# Redesigning a minibinder for a Corynebacterium enzyme

The target was cytokinin riboside 5'-monophosphate phosphoribohydrolase from Corynebacterium.

Target sequence: MLECMKSVAVYCGSAFGLSPKYKEAAQTLGAELAARGITLVYGGGNVGLMGTVADAALEAGGEVTGVIPRQLVDREMAHPRLTRLEVVDTMAQRKTRMEQLSEAFICLPGGIGTLEEITEVLCMQQLGHIDSPVGLIDIDGFWSPFKDLLAQFAATGFIKQRYVDAIVLDEDPAAVLDKFAGWSPLGPKWAE

Starting minibinder: SRRIRRIAEELDEVIVGRFSRYMENYDREEFLAILENALKMDAPEEDAARILRGWLREYFRKRGVEVDERDLEEMVDLAMRYRRRAQ

In silico complex, binder last:
Amino acid sequence: MLECMKSVAVYCGSAFGLSPKYKEAAQTLGAELAARGITLVYGGGNVGLMGTVADAALEAGGEVTGVIPRQLVDREMAHPRLTRLEVVDTMAQRKTRMEQLSEAFICLPGGIGTLEEITEVLCMQQLGHIDSPVGLIDIDGFWSPFKDLLAQFAATGFIKQRYVDAIVLDEDPAAVLDKFAGWSPLGPKWAE
Amino acid sequence: SRRIRRIAEELDEVIVGRFSRYMENYDREEFLAILENALKMDAPEEDAARILRGWLREYFRKRGVEVDERDLEEMVDLAMRYRRRAQ
Repeated sequence: MLECMKSVAVYCGSAFGLSPKYKEAAQTLGAELAARGITLVYGGGNVGLMGTVADAALEAGGEVTGVIPRQLVDREMAHPRLTRLEVVDTMAQRKTRMEQLSEAFICLPGGIGTLEEITEVLCMQQLGHIDSPVGLIDIDGFWSPFKDLLAQFAATGFIKQRYVDAIVLDEDPAAVLDKFAGWSPLGPKWAE
Repeated sequence: SRRIRRIAEELDEVIVGRFSRYMENYDREEFLAILENALKMDAPEEDAARILRGWLREYFRKRGVEVDERDLEEMVDLAMRYRRRAQ
């Protein structure tokens, strides 16, 4: 049970995207995490939705930890006002460190890097290495095609349906966080 | 920590004193936050210096202030000396 969750990793785009709703969702998520006393763990950048979610959390009085690979410091513009900034050598180290620091995982809209990050979490969930919930902020159905792809994997026998069903999908960041409170570990895929 | 904050305040006073020609639209809260975060960053010194350089460039750019690159490097080098004290 994650009723006293202390930290959440957020994966999101380094751009804003074309809909103002993406930025609004990032602002809402950042403010909600801060209001609940939950540390935001994110990629450490100050661009696009990354900067938006961090600024919103900080403006609401929350704690923000960023993890940034040294080679992306300039491209993502390392955020100067975080509670904590950790610099790592590689993208792989960033992913591992964010996973280690976090008790739950949320995606806002983003691109291939965002997809790659959440897919690793889902893989680790099935292996039993991560027993934490995953949520997708599904603004205007942004993540629905991904959920459909995972459903196809389950329908064709390549993953168990329970891993698809456990993903929290909602447009409202507060609703995602509320649903995490009742989430239960799934166990590794071979334990059934 | 309080110790890192105090060291950042000392660094701020030194930089503002040496580089007062760049400080007409100085925002102490923002500048001090940049310095403090550079001192406490969990990174090797080379990375902290690179990141601080970028933060200082952006700070001055937003204010329409052109800083000589050698002066900018001196600010960064000075900050790294103070960071070693903070570590």

All structures and binding outcomes described here were computed, not measured.

## Trial 1: I51M

The first swap put methionine in place of I51, which lay in the binder's third helix and rested against target V73. I51M was predicted to be unfavorable for binding. The variant could not be placed reliably on the target, so its contacts were unknown. A flexible methionine may have fitted less snugly than the compact, branched isoleucine.

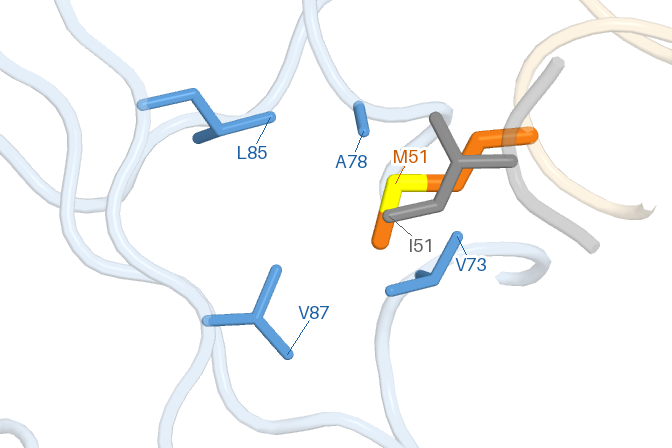
I51M with target V73, A78, L85 and V87, showing the old side chain in gray, the new one in orange and target residues in blue. Dashes in these pictures mark polar contacts in a single prediction; the text goes by what most predictions agree on, which may be fewer bonds.

## Trial 2: N37Y

N37, in the binder's second helix, hydrogen-bonded to the backbone of target loop residue P80. In silico, the N37Y variant's affinity declined relative to the running best. No dependable complex emerged, but the bulky ring plausibly could not reproduce the amide's hydrogen bond.

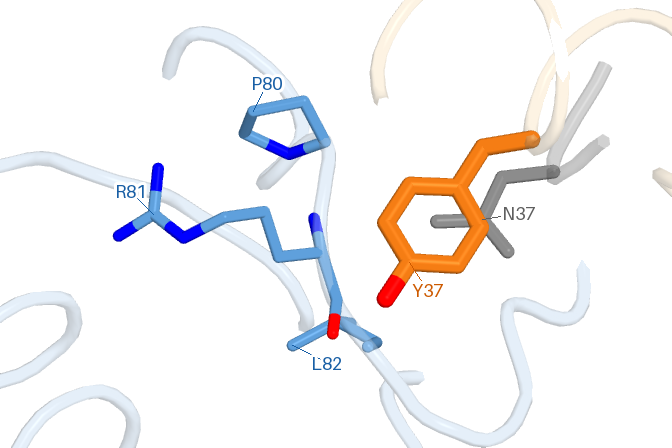
N37Y with target P80, R81 and L82.

## Trial 3: P44R

P44, in the loop between the binder's second and third helices, only grazed target R70. P44R was computed to bind better and became the running best.

The arginine formed a salt bridge with target D89, though it also lay near the positive R70. Binder E46 gained a salt bridge to R70, and binder R50 a hydrogen bond to its backbone. These attractions probably outweighed the repulsion.

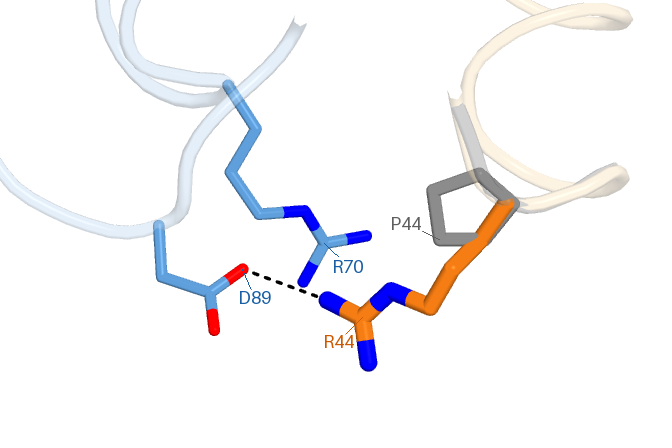
P44R with target R70 and D89.

## Trial 4: M41W

Binder loop residue M41 lay against L85 and V87, two hydrophobic residues of a target strand. M41W was predicted to be strongly unfavorable. The model gave no trustworthy contacts, but the rigid indole may have been too large for the space beside the strand.

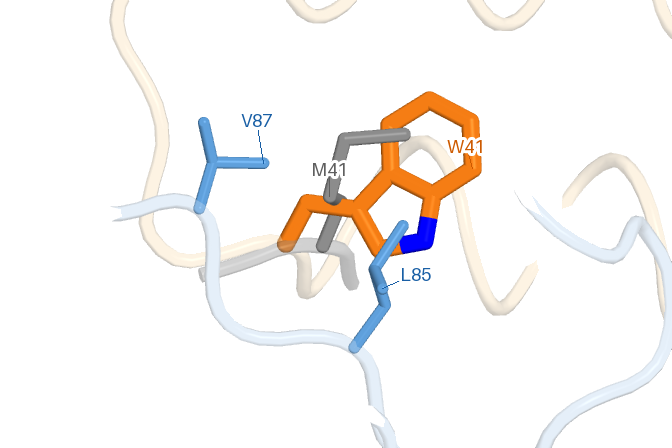
M41W with target L85 and V87.

## Trial 5: I51H

Histidine replaced binder I51, the partner of target V73. In silico, affinity fell far below that of the running best. The bound arrangement was uncertain, though a polar ring would likely be a poor match for a nonpolar valine.

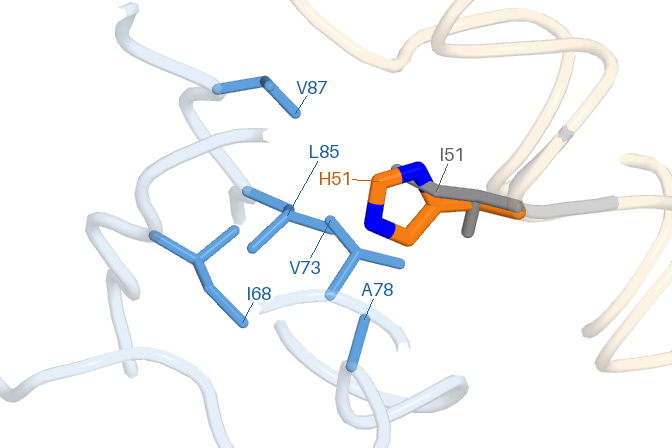
I51H laid onto the earlier design's pose, with target I68, V73, A78, L85 and V87.

## Trial 6: M41Q

Glutamine took the place of binder M41, which touched target L85 and V87. Against the running best, M41Q was computed to bind far worse, and its position on the target was unresolved. Because glutamine resembles methionine in length, the likelier problem was burying a polar amide against hydrophobic side chains.

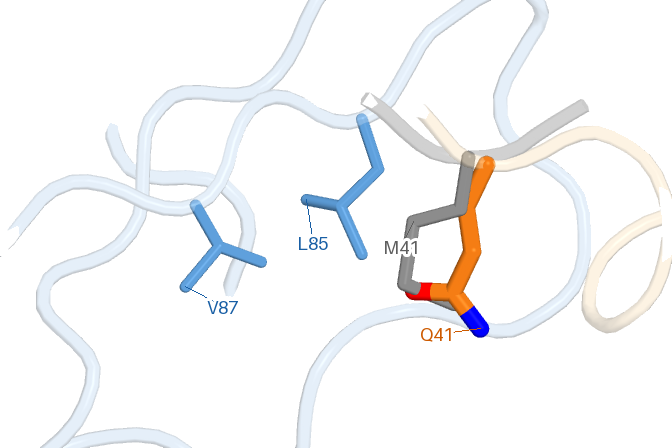
M41Q with target L85 and V87.

## Trial 7: M41L

This swap exchanged binder M41 for leucine, again opposite target L85 and V87. The predicted effect was unfavorable, though milder than with tryptophan or glutamine. No reliable structure resulted. Keeping a modest hydrophobic side chain perhaps limited the damage, while branching spoiled the fit.

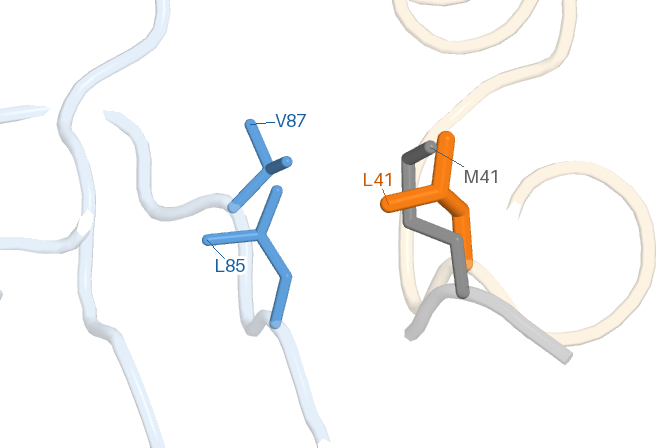
M41L with target L85 and V87.

## Trial 8: A43V

A43, in the binder loop, set its methyl group against target V87. In silico, the A43V variant's affinity dropped sharply relative to the running best. Its contacts could not be established, but two extra methyl groups may have pushed the loop away from the strand.

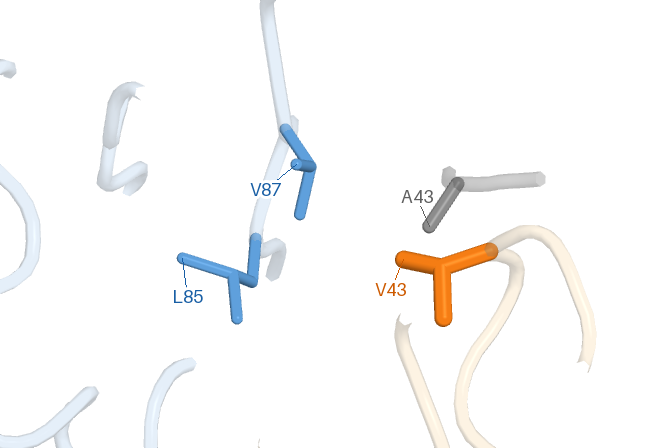
A43V with target L85 and V87.

## Trial 9: N37Y

Tyrosine again replaced binder N37, which bonded to the backbone of target P80, this time in the design carrying P44R. The variant was computed to bind far worse than the running best. The ring probably disrupted that bond, but with no credible complex, contacts could not explain the larger penalty.

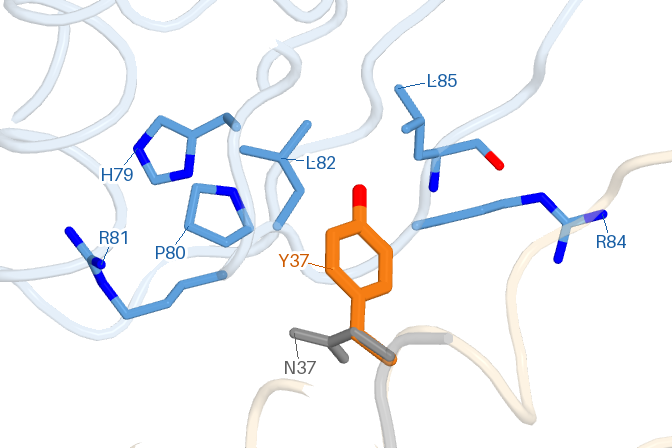
N37Y with target H79, P80, R81, L82, R84 and L85.

## Trial 10: D47E

D47, in the binder's third helix, touched target R70 and V87 and formed a salt bridge with R70. D47E was predicted to be highly unfavorable, and the binding geometry was left in doubt. Since the charge was unchanged, the extra methylene presumably misplaced the carboxylate or crowded its neighbors.

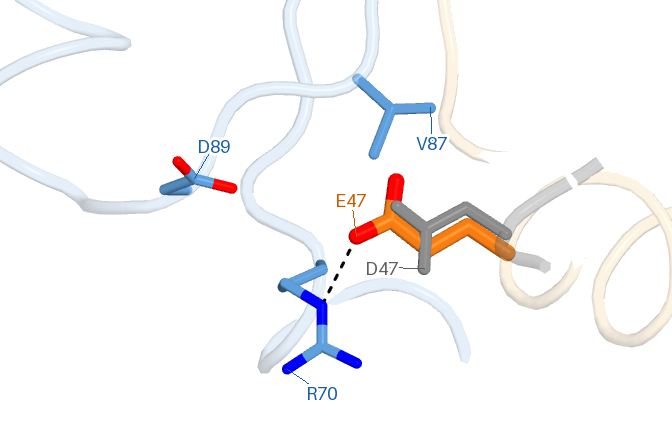
D47E with target R70, V87 and D89.

## Trial 11: I51Y

Binder I51, resting on target V73, was changed to tyrosine. In silico, affinity declined steeply relative to the running best, and no convincing placement was found. Together with the methionine and histidine results, this suggested a site suited to a compact aliphatic group and intolerant of rings with polar atoms.

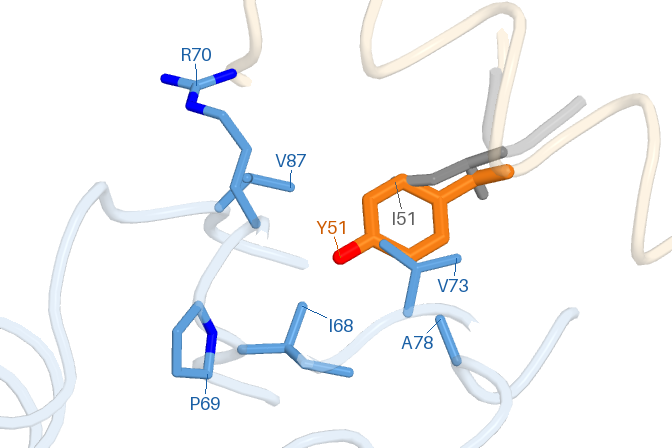
I51Y with target I68, P69, R70, V73, A78 and V87.

## Trial 12: N37Q

This swap lengthened binder N37, the hydrogen-bond partner of the target P80 backbone, by one methylene. N37Q was computed to bind better than the running best and was carried forward with P44R.

Glutamine kept the bond to P80, added one to the backbone of target L82 and lay against P80. Elsewhere, binder W55 gained packing with target A78, while binder M41 lost contact with target V87 and binder E46 lost its salt bridge to target R70. The amide's longer reach probably accounted for the net gain.

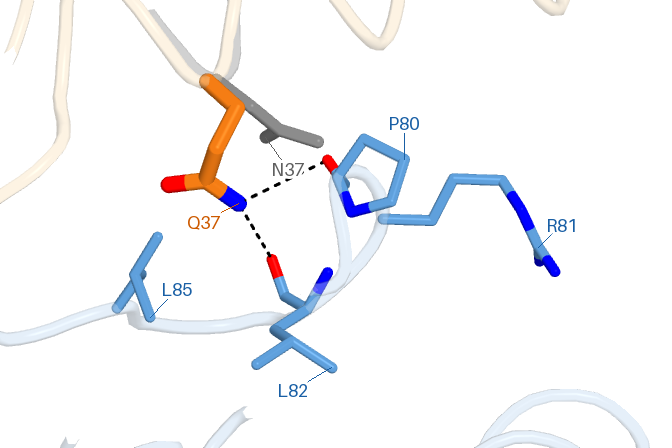
N37Q with target P80, R81, L82 and L85.

## Trial 13: D42V

Binder loop residue D42 made backbone-to-backbone hydrogen bonds with target L85 and V87. Its side chain formed a salt bridge with target R84 but also lay against the negative target E86. D42V was predicted to be strongly favorable and joined the running best.

Valine retained the backbone bonds and the packing against E86, while both the salt bridge and the like-charge pairing disappeared. Binder W55 lost contact with target H79. Relief of repulsion was probably worth more than the salt bridge, and valine's preference for extended conformations may have supported pairing with the strand.

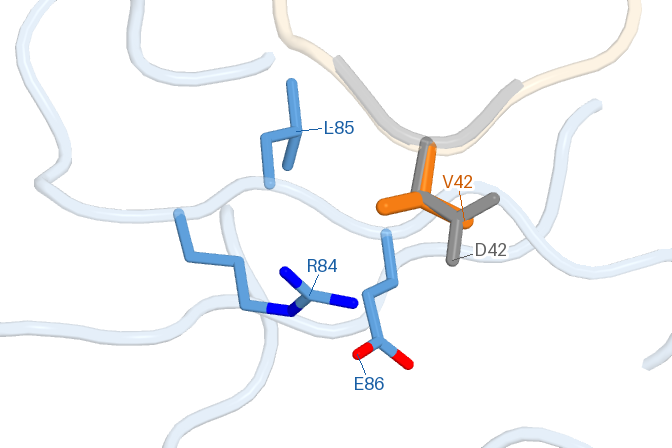
D42V with target R84, L85 and E86.

## Trial 14: D47W

Tryptophan replaced binder D47, which paired with the charge of target R70 and touched target V87. In silico, affinity declined relative to the running best.

The indole lay against R70, without the salt bridge or the V87 contact. Binder R44 no longer packed against R70, and binder R50 lost its bond to the R70 backbone. Binder W55 regained contact with target H79, apparently too little to compensate.

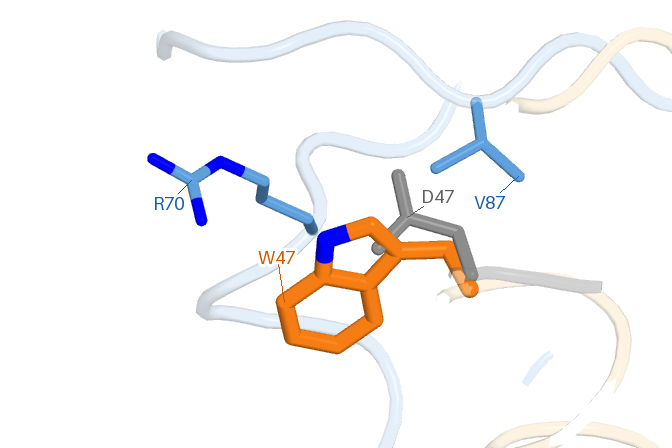
D47W with target R70 and V87.

## Trial 15: A43R

Arginine was substituted for binder A43, next to target V87. Against the running best, A43R was computed to bind far worse. Its contacts were unresolved, but a long, charged side chain probably had no room against this nonpolar residue.

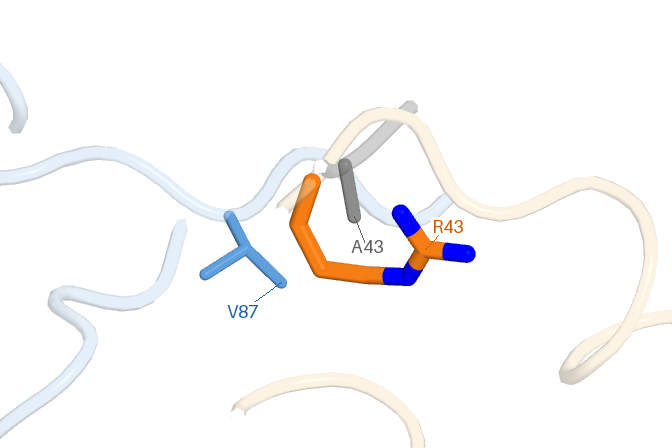
A43R with target V87.

## Trial 16: A43Q

Binder A43, still touching target V87, was changed to glutamine. The swap was predicted to be very unfavorable and gave no dependable complex. Hydrophobic, charged and neutral polar replacements had now all fared badly, pointing to size as the likely constraint.

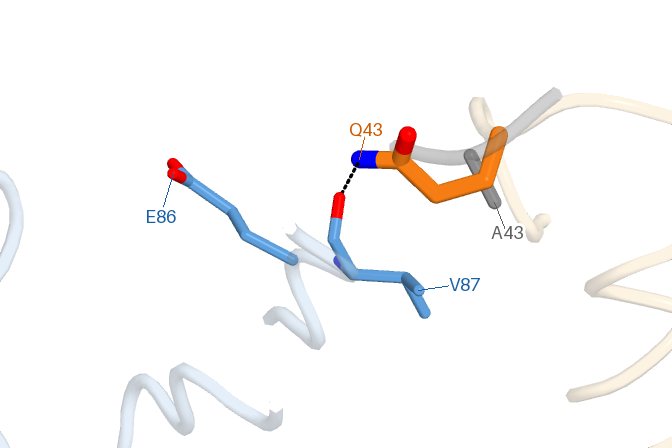
A43Q with target E86 and V87.

## Trial 17: D47Y

Tyrosine replaced binder D47, the neighbor of target V87 and salt-bridge partner of target R70. In silico, affinity fell sharply relative to the running best.

Tyrosine touched R70 and hydrogen-bonded to it, but the salt bridge and V87 contact were gone. Binder R44 also lost its packing against R70, and binder R50 its bond to that residue's backbone. The position appeared to need both a short side chain and a negative charge. The contacts did not explain why tyrosine fared worse than tryptophan.

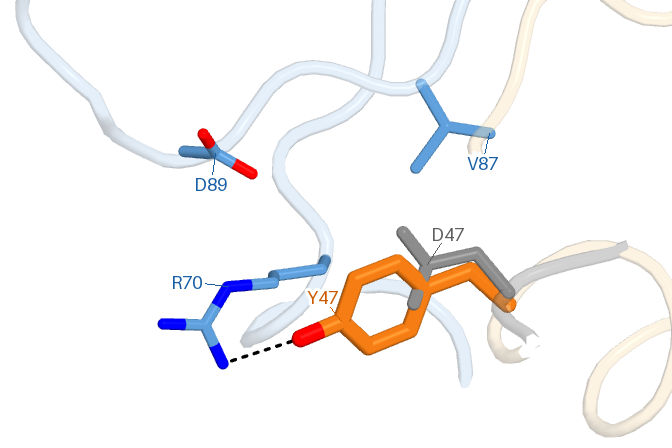
D47Y with target R70, V87 and D89.

## What the target wants from a binder

The best design was N37Q/D42V/P44R. It was predicted to bind far better than the starting minibinder, and its interface was modelled with confidence.

Final sequence: SRRIRRIAEELDEVIVGRFSRYMENYDREEFLAILEQALKMVAREEDAARILRGWLREYFRKRGVEVDERDLEEMVDLAMRYRRRAQ

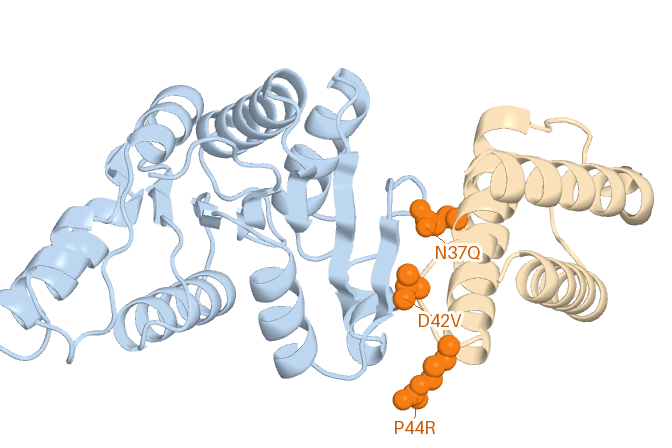
The whole final complex, with the target in pale blue, the binder in pale orange and the N37Q/D42V/P44R side chains as orange spheres.

The predictions favored a binder loop whose backbone paired with the target strand at L85 and V87. In that loop, they preferred flexible, hydrophobic methionine at 41, valine over aspartate at 42 beside target E86, tiny alanine at 43, and arginine at 44 to reach target D89.

On the binder's helices, they favored glutamine at 37 for the target P80 and L82 backbones, aspartate at 47 for target R70, and isoleucine at 51 for target V73. Three other binder residues made contacts but were never varied: K40 bonded to the target T83 backbone, R50 paired with target D74, and W55 covered target A78, P80 and L85.

The predictions argued against tyrosine at binder position 37, bulky, branched or polar substitutes at 41, enlargement at 43 or 47, and methionine or polar rings at 51. Every aromatic swap tried lowered predicted binding.